The starting design is an antibody Fv modelled against an archaeal tRNA (pseudouridine(54)-N(1))-methyltransferase.

Target sequence: MRAFLVIGHKFKGEINLNDLPGSGRIDVIARCINAAIFLSHNIRRDVLFFAYFPQINARLRIDSSQVKYLNPDERSTAALIRNAILKLGESEIKSSPGFYIKRASFEEVLNEIAEIGNVYYLREDGKDIRELEFPANASFVLSDSVNMSEDEEKLVDKYADDIVTVGPKIILASHAISIVHNELDRRFP

Starting design: VH: QVQLVQSGGGVVQPRRSLRLSCAASGFTIDFPSMHWVRQAPGKGLEWVAVILILINLQYYADSVKGRFTVSRDNSKNTLYLQMNSLRAEDTSVYYCAREGRAKNKYRNKSKIFDTWGQGTLVTVSS VL: QPVLTQPPSASGSPGQRVTISCSGSSSRNLPPYWNWYQQLPGTAPKLLIYSNNFPPSGVPDRFSGSKSGTSASLAISGLQSEDEAVYYCAADDDSRNFGVVFGGGTKLTVL

The two are predicted to dock like this:
């Protein structure tokens, strides 16, 4: 099982499908979902994708073993996210196959991903992913295009087993997810 | 003080069903993952199933997948194993086990079972 | 699927040191952290060593673990009659989500 947690810092709860970047950069989250779940002509069935939206205290969980209507384009992905957000409440609700939404704190979501496996914080100044040993079940924390706050980083550091880099360049969060998958696919085929 | 007390075992015919119970005391089944492990007579330990408590997901050994279901009742602080379509090879002592956490560390690097129930014998015979 | 192989039996005299081996095989990588359990006759297993070499609270110092590559060892120094039990090594099952694999067990006899 591979878990990915991406923090969508700018998202305020509204999605205009004709302007995803103007919808609190939900385009970043949609691309990360696609990088985490899609293969060529197939989908991964061993991925749990988490998005946390601090401005609305919302946690989206996507179970790749259950998804049915997810397509690799950003607009159709964002449409499923919008449907989930419309059902946001204190109890977890299944908004579509594999999509689960609830109100949560950041620490609650960090606890959820820690239950899945060892927690790795992806940062450019971390240890090279090629030089680390990984267990079969692992959870990865990424920020969106906005750096984590001091308080967010304190919480992540409390849960992180290690800080990991995927390479020497600053790259898109979705590309970092693809590199993580490639490294783990080589170790756990 | 931490205990897992099991019940629900017995002798059952093939293709029948049985439900095992595992009642927790001294802790709440709301933070650690819970497992089932079995041991055939004179044989070794075999992992059977897990429930991830926080995200409420279940996973199974291939030998029981599709036949066994793990569930919980938080109001009774109790874990269940529903065993359907029982076979002779399912004859075992069944243990419930709590996935533990190291006291001086925030989490375990591998799955450990720090608390075990007393075991419940299930005999599947004609 | 990882396979953990243990000798079926081991023996020693009181006061001696006994080592129980556990060898792992898998098609790629074995999990890095292995655990040991003690099962006394007629009882549930008890955690003895976790993460290769750490004893939980209440386990005597005469129990120790080590791991090198694909092999792990449980060592028992100052062997006592109450150490007569079956010992299991365990690791995460890399071929199964959240699964655990046990070795076949080693029955230790104190002579």
């Amino acid at each position: 099982m591979r878990a990915f947690l991406v923090i969508g810092h700018k998202f305020k709860g509204e999605i205009n499908l004709n302007d995803l970047p103007g919808s609190g950069r939900i385009d970043v989250i949609a691309r990360c979902i696609n990088a985490a779940i899609f293969l060529s002509h197939n989908i991964r069935r061993d991925v749990l994708f988490f998005a946390y939206f601090p401005q609305i205290n919302a946690r989206l969980r996507i179970d790749s073993s259950q998804v049915k209507y997810l397509n690799p384009d950003e607009r159709s992905t964002a449409a499923l996210i919008r449907n989930a957000i419309l059902k946001l409440g204190e109890s977890e609700i299944k908004s579509s196959p594999g999509f689960y939404i609830k109100r949560a704190s950041f620490e609650e979501v960090l606890n959820e991903i820690a239950e899945i496996g060892n927690v790795y914080y992806l940062r450019e100044d971390g240890k090279d992913i090629r030089e680390l040993e990984f267990p079969a079940n692992a959870s990865f924390v990424l920020s969106d295009s906005v750096n984590m706050s001091e308080d967010e980083e304190k919480l992540v550091d409390k849960y992180a087993d290690d800080i990991v880099t995927v390479g020497p360049k600053i790259i898109l969060a979705s590309h970092a997810i693809s590199i993580v998958h490639n490294e783990l696919d080589r170790r756990f085929p | 003080q931490v205990q897992l007390v099991q019940s629900g075992g017995g002798v059952v015919q093939p293709r029948r069903s049985l439900r095992l119970s595992c009642a927790a005391s001294g802790f709440t089944i709301d933070f650690p993952s819970m497992h089932w492990v079995r041991q055939a007579p004179g044989k070794g330990l075999e992992w059977v199933a897990v429930i991830l408590i926080l995200i409420n997901l279940q996973y199974y050994a291939d030998s029981v997948k599709g036949r066994f279901t793990v569930s919980r009742d938080n109001s009774k602080n109790t874990l269940y194993l529903q065993m359907n379509s029982l076979r002779a090879e399912d004859t075992s002592v069944y243990y419930c086990a709590r996935e533990g956490r190291a006291k001086n560390k925030y989490r375990n690097k591998s799955k450990i079972f720090d608390t075990w129930g007393q075991g419940t014998l299930v005999t599947v015979s004609s | 699927q990882p396979v953990l192989t243990q000798p079926p039996s081991a023996s020693g005299s009181p006061g001696q040191r006994v080592t129980i081996s556990c060898s792992g095989s898998s098609s790629r990588n074995l999990p890095p952290y292995w655990n040991w359990y003690q099962q006394l006759p007629g009882t549930a297993p008890k955690l003895l060593i976790y993460s290769n070499n750490f004893p939980p609270s209440g386990v005597p110092d005469r129990f120790s673990g080590s791991k090198s590559g694909t092999s792990a060892s449980l060592a028992i120094s100052g062997l006592q009659s109450e150490d007569e039990a079956v010992y299991y090594c365990a690791a995460d099952d890399d071929s199964r989500n959240f699964g655990v694999v046990f070795g076949g067990g080693t029955k230790l006899t104190v002579l």

Every structure and binding outcome here is a computer prediction, not a measurement. Residues are numbered sequentially along each chain, without an antibody numbering scheme.

The design sits with CDR-H2 against a target helix bearing N111, E112, E115 and I116. Heavy-chain L52, L54 and I55 lie along it, while target E115 hydrogen-bonds to heavy-chain S33 and the backbone of heavy-chain residues 53 to 55. Heavy-chain R107 forms a salt bridge with target D161, and light-chain F98 rests against target M1, I116 and N137. Each candidate is made from, and compared with, the best design so far, called the reference.

Against the reference, heavy-chain I55E with K109N likely loses heavily on binding. I55 lies against target E112 and I116, whereas K109 only grazes the target. The candidate has no reliable pose. A carboxylate beside target E112 and E115 is a plausible cause, though the mutations are not separated.

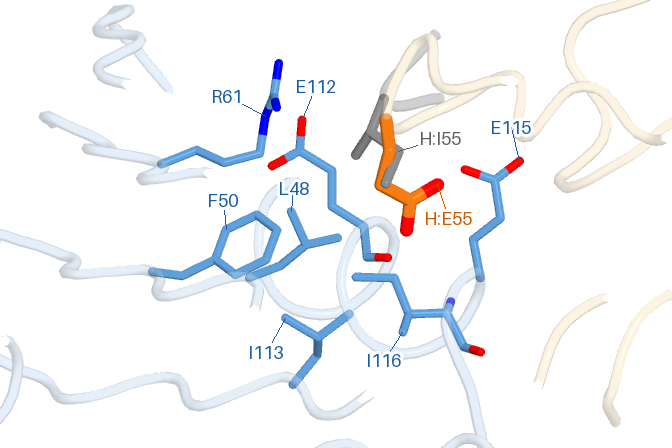
Heavy-chain I55E on the earlier pose near target E112, E115 and I116, with the old side chain gray, the new one orange and target residues blue. In every panel, a dashed line is a polar contact in that particular model; only those that persist from model to model count as bonds in the text.

Heavy-chain I55S alone is predicted to destabilize the complex greatly. Again the binder cannot be placed with confidence. Serine adds no charge, so losing the hydrophobic bulk beside target I116 seems damaging enough.

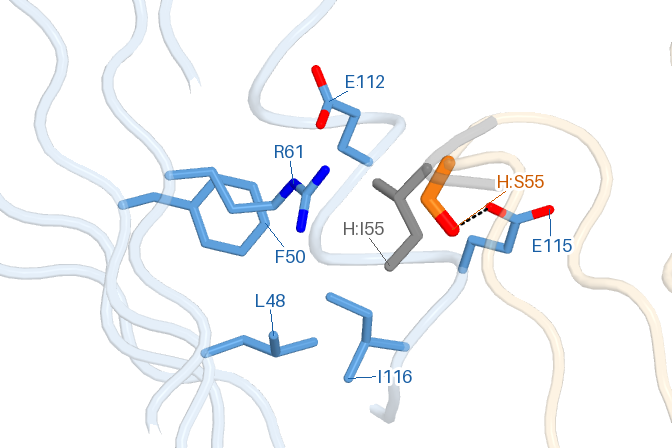
Heavy-chain I55S near target F50, E112 and I116.

Predicted affinity following heavy-chain L57D turns out about unchanged. Leucine's contact with target L48 gives way to an aspartate near the like-charged target D63. The pose shifts, bringing heavy-chain I55 against target R61 and light-chain P32 against target F134, which may compensate. The reference stays.

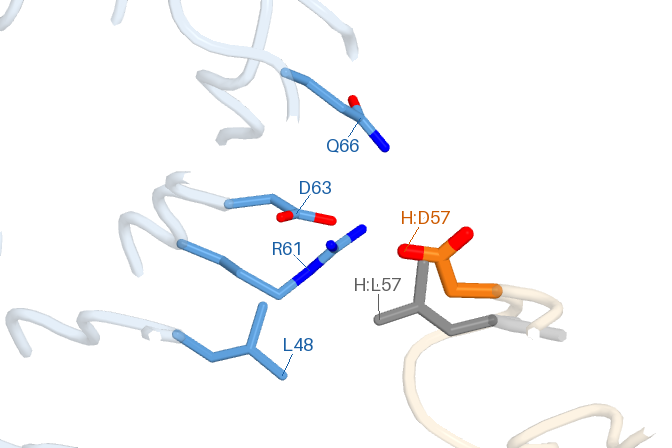
Heavy-chain L57D near target L48, R61 and D63.

For heavy-chain L52R, the computed verdict is a large loss. Leucine leans on target E115, and although arginine might seem a natural partner for glutamate, no dependable pose results. The longer side chain may crowd the backbone hydrogen bonds there.

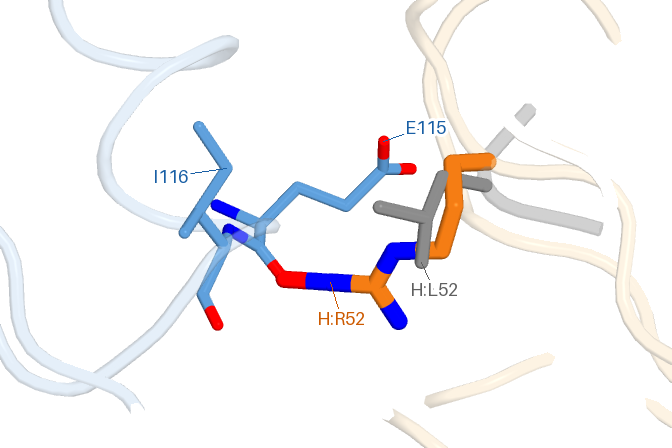
Heavy-chain L52R beside target E115 and I116.

When you put heavy-chain P32A and I53G into the binder, predicted affinity falls. Position 32 loses its faint contact with target E115 and the pose shifts, though G53 keeps the backbone hydrogen bond. Both mutations add flexibility, which may loosen the loops.

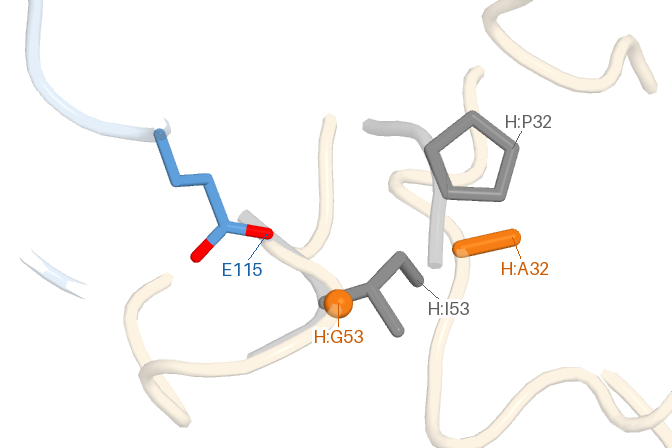
Heavy-chain P32A and I53G around target E115.

Binding-wise, the candidate with heavy-chain I55F and K109R is predicted to be severely impaired. No trustworthy pose replaces isoleucine's fit against target E112 and I116. The ring may be too bulky, although the change at the peripheral K109 could contribute.

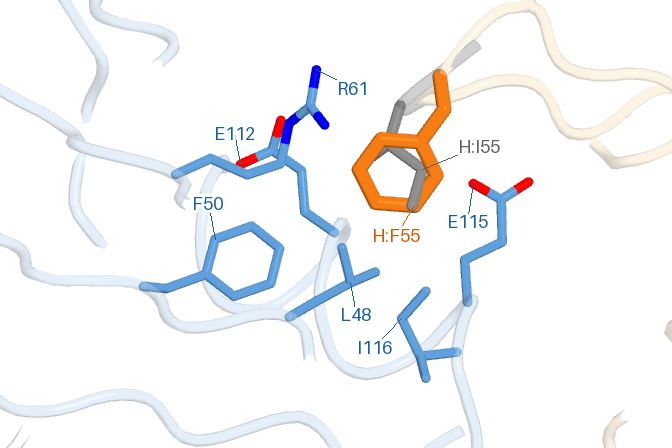
Heavy-chain I55F near target F50, E112 and I116.

Heavy-chain I55L likely wins on binding against the reference. Leucine keeps the contacts with target E112 and I116 and the backbone bond to E115, and also reaches target F50 on a strand. Branching one carbon farther out apparently fits better at the same size. This candidate becomes the reference.

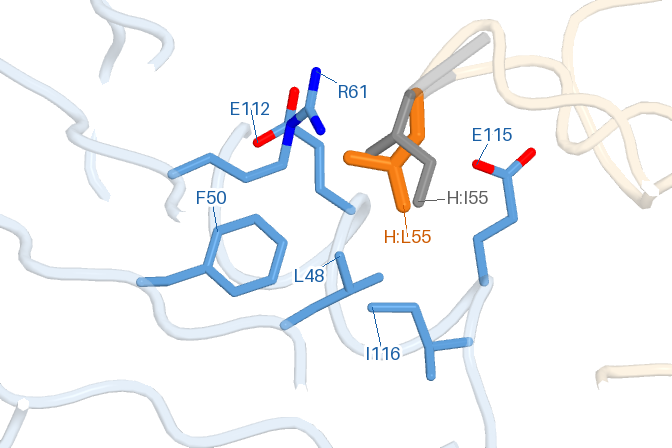
Heavy-chain I55L among target F50, E112, E115 and I116.

Together, heavy-chain K111R and light-chain L30V stabilize the modelled complex. The lysine only brushes target N137, whereas arginine, with its several donors, hydrogen-bonds to the backbone of target E115 and I116. Heavy-chain R107 also gains a bond to the backbone of target A114. Light-chain position 30 has no lasting contact before or after, but its share cannot be separated. Both mutations carry forward.

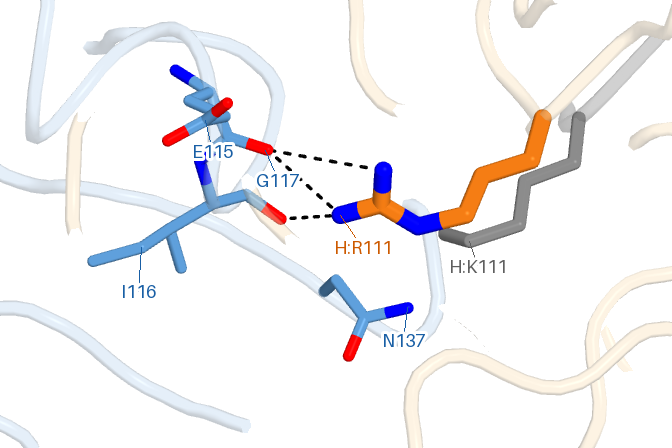
Heavy-chain K111R near target E115, I116 and N137.

Computed affinity after heavy-chain S110K and light-chain F98L comes out higher. K110 lies against target G117 and N118, where serine had no stable contact. L98 gives up target M1, keeps I116 and N137, and adds a backbone hydrogen bond to N137.

The pose also shifts. Heavy-chain F31 and P32 meet target N111 and E115, and light-chain R28 meets target R187, while some contacts disappear, including the bond to target A114. The gain belongs to the pair, and both enter the reference.

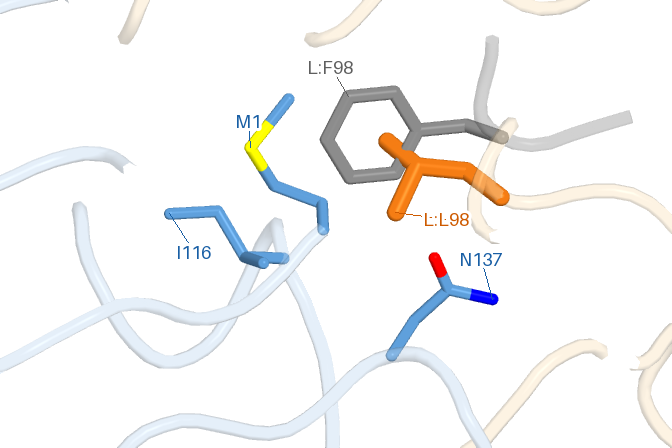
Light-chain F98L near target M1, I116 and N137.

For heavy-chain K110F with light-chain V30N, the predicted verdict is neutral. F110 keeps target G117 and trades N118 for N137. V30 by now touches target E133, and asparagine adds a hydrogen bond to it. Light-chain D92 gains hydrogen bonds too, while light-chain R96 loses its packing against target D46. New polar contacts may only repay the cost of shedding water. Neither mutation is kept.

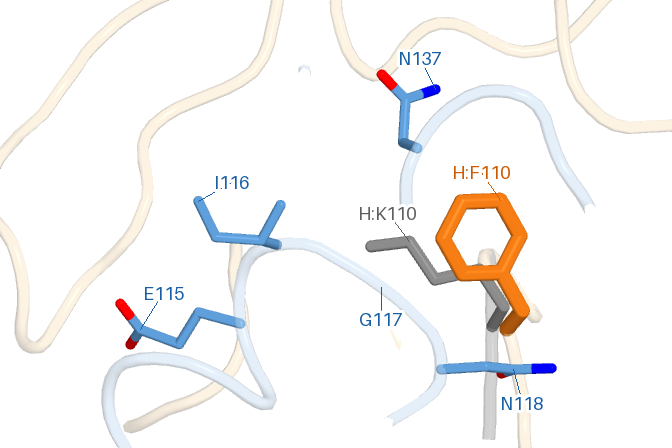
Heavy-chain K110F near target G117, N118 and N137.

Put light-chain Y33K into the binder, and expected affinity falls. Either side chain merely skims target N118, so the local contacts explain little. Elsewhere, heavy-chain F31 and P32 and light-chain R28 lose contacts, suggesting that tyrosine helps support the pose.

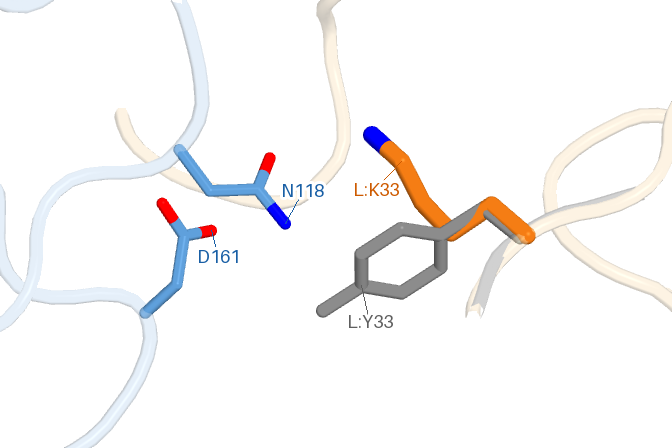
Light-chain Y33K near target N118 and D161.

In predicted binding, the candidate with heavy-chain Y59D and light-chain R28W is badly impaired. Y59 rests on target M1 and R28 on target R187 and P189, but neither replacement holds a contact. Light-chain R96 also loses its salt bridge to target D46, and light-chain L98 leaves target I116. Either mutation could be responsible.

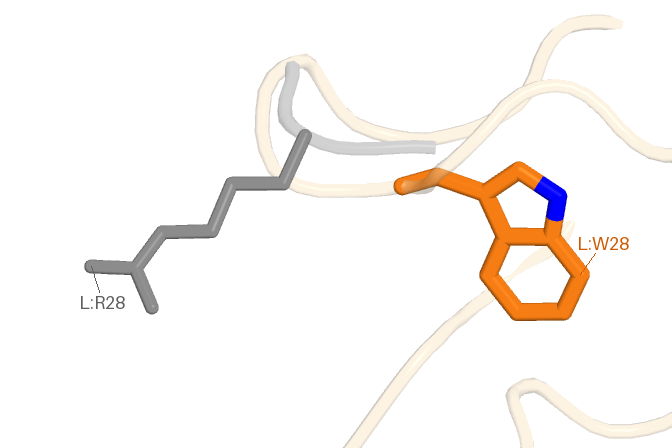
Light-chain R28W, with the old binder laid onto the new pose and no target residue near enough to draw.

Against the reference, heavy-chain R107N likely ties on binding. Arginine's salt bridge, now with target D162, disappears, and asparagine finds no steady partner. That charge pair seems to contribute little, as is common when water can compete. The reference keeps R107.

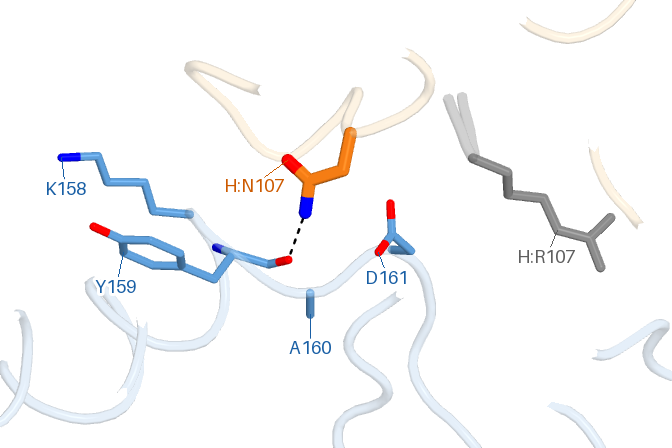
Heavy-chain R107N near target K158 to D161, with the old binder laid onto the new pose.

Light-chain P32L with Y33V strongly destabilizes the modelled complex. Proline nestles against target E133, F134 and P135, and tyrosine grazes target N118, but neither new residue stays in contact. Light-chain N29 and V30 lose packing as well, so the pair may disturb the shape of CDR-L1.

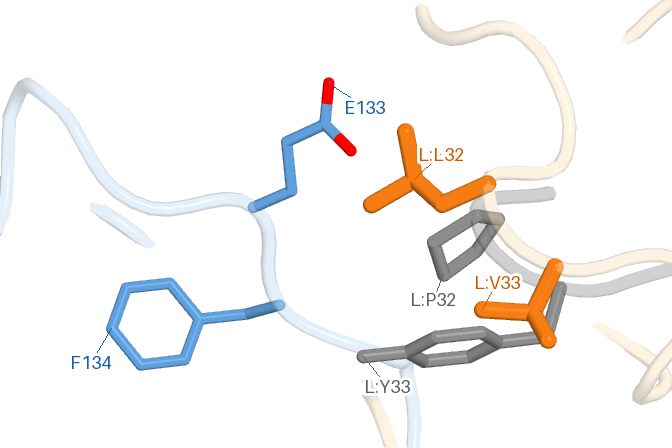
Light-chain P32L and Y33V near target E133 and F134, with the old binder laid onto the new pose.

Predicted affinity following heavy-chain L55F and light-chain N29D turns out far lower. In the reference, L55 fits against target F50, E112 and I116, while N29 touches target F188 and bonds to the backbone of target F134. The candidate has no reliable pose. The ring may be too large, and aspartate cannot donate a hydrogen bond as asparagine can, but neither effect is isolated.

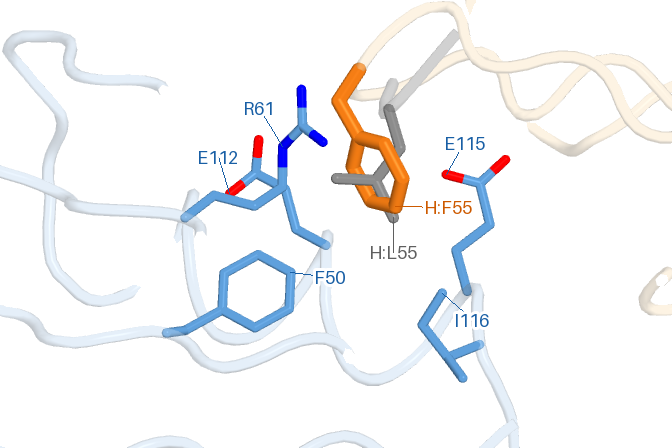
Heavy-chain L55F near target F50, E112 and I116.

For heavy-chain K109R alone, the computed verdict is neutral. Faint contacts with target N118 and D161 vanish, while heavy-chain R107 gains bonds to the backbone of target D157 and A160. The mutation is not kept. Its mildness points toward I55F as the problem in their earlier pairing, although the reference has since changed.

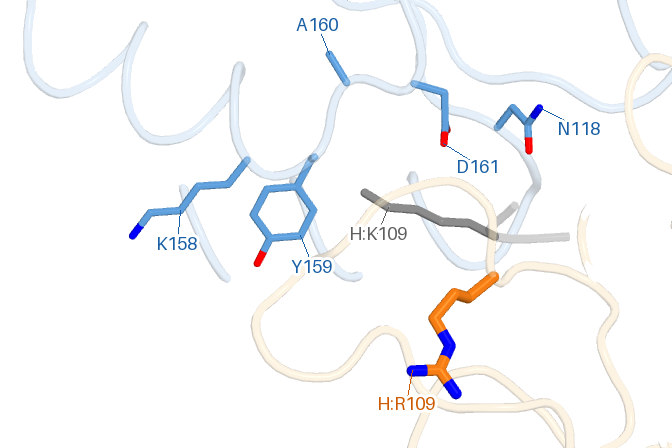
Heavy-chain K109R near target N118, A160 and D161.

When you put light-chain L98G into the binder, predicted affinity falls sharply. Glycine loses leucine's hold on target I116 and barely reaches target N137, without the backbone hydrogen bond. Heavy-chain F31 and P32 also leave the helix, and a regained bond from heavy-chain S33 to target E115 does not make up the loss. Hydrophobic bulk here appears to anchor the pose.

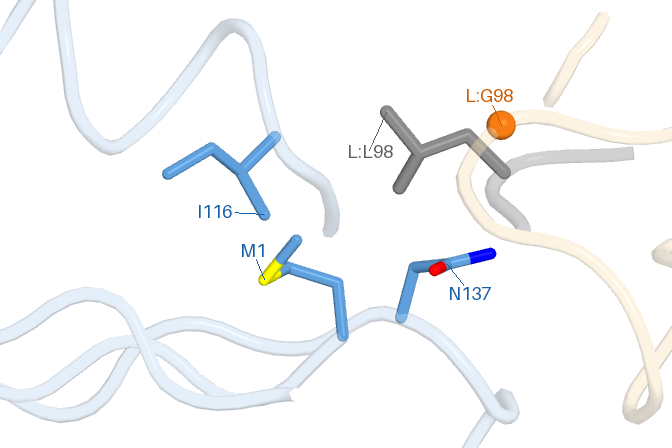
Light-chain L98G near target M1, I116 and N137.

The best design overall carries heavy-chain I55L, S110K and K111R with light-chain L30V and F98L. It is predicted to bind far better than the start, with a confidently modelled interface.

Final design: VH: QVQLVQSGGGVVQPRRSLRLSCAASGFTIDFPSMHWVRQAPGKGLEWVAVILILLNLQYYADSVKGRFTVSRDNSKNTLYLQMNSLRAEDTSVYYCAREGRAKNKYRNKKRIFDTWGQGTLVTVSS VL: QPVLTQPPSASGSPGQRVTISCSGSSSRNVPPYWNWYQQLPGTAPKLLIYSNNFPPSGVPDRFSGSKSGTSASLAISGLQSEDEAVYYCAADDDSRNLGVVFGGGTKLTVL

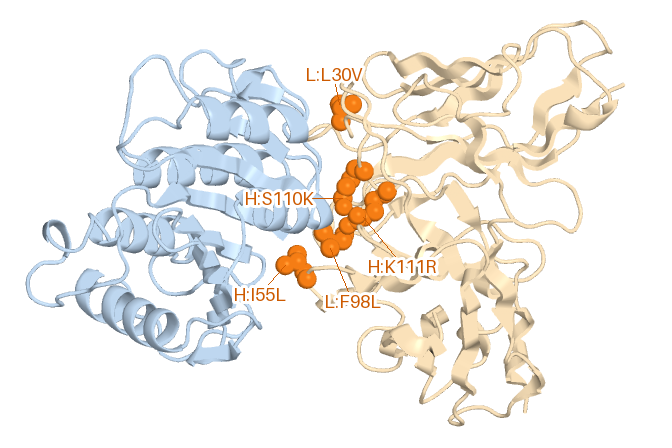
The final complex, with the target pale blue, the binder pale orange and side chains that differ from the start as orange spheres.

The predictions favor a binder that grips the target helix around E115 and I116 with medium-sized aliphatic side chains and backbone hydrogen bonds. Leucine is the best residue tried at heavy-chain 55, and it also suits heavy-chain 52 and light-chain 98. Long basic side chains at heavy-chain 110 and 111 accompany gains, though each arrives with another mutation, and a candidate with phenylalanine at 110 ties. Around this core, the predictions favor keeping heavy-chain Y59 and light-chain R28, N29, P32 and Y33, with only Y33 tested alone. Heavy-chain 57, 107 and 109 tolerate the replacements tried.

The predictions argue against small polar, acidic or aromatic residues at heavy-chain 55, arginine at heavy-chain 52, glycine at light-chain 98, and combinations that remove P32 from either chain. A close hydrophobic fit and preserved loop shapes appear to matter more than simply adding hydrogen bonds or pairing charges.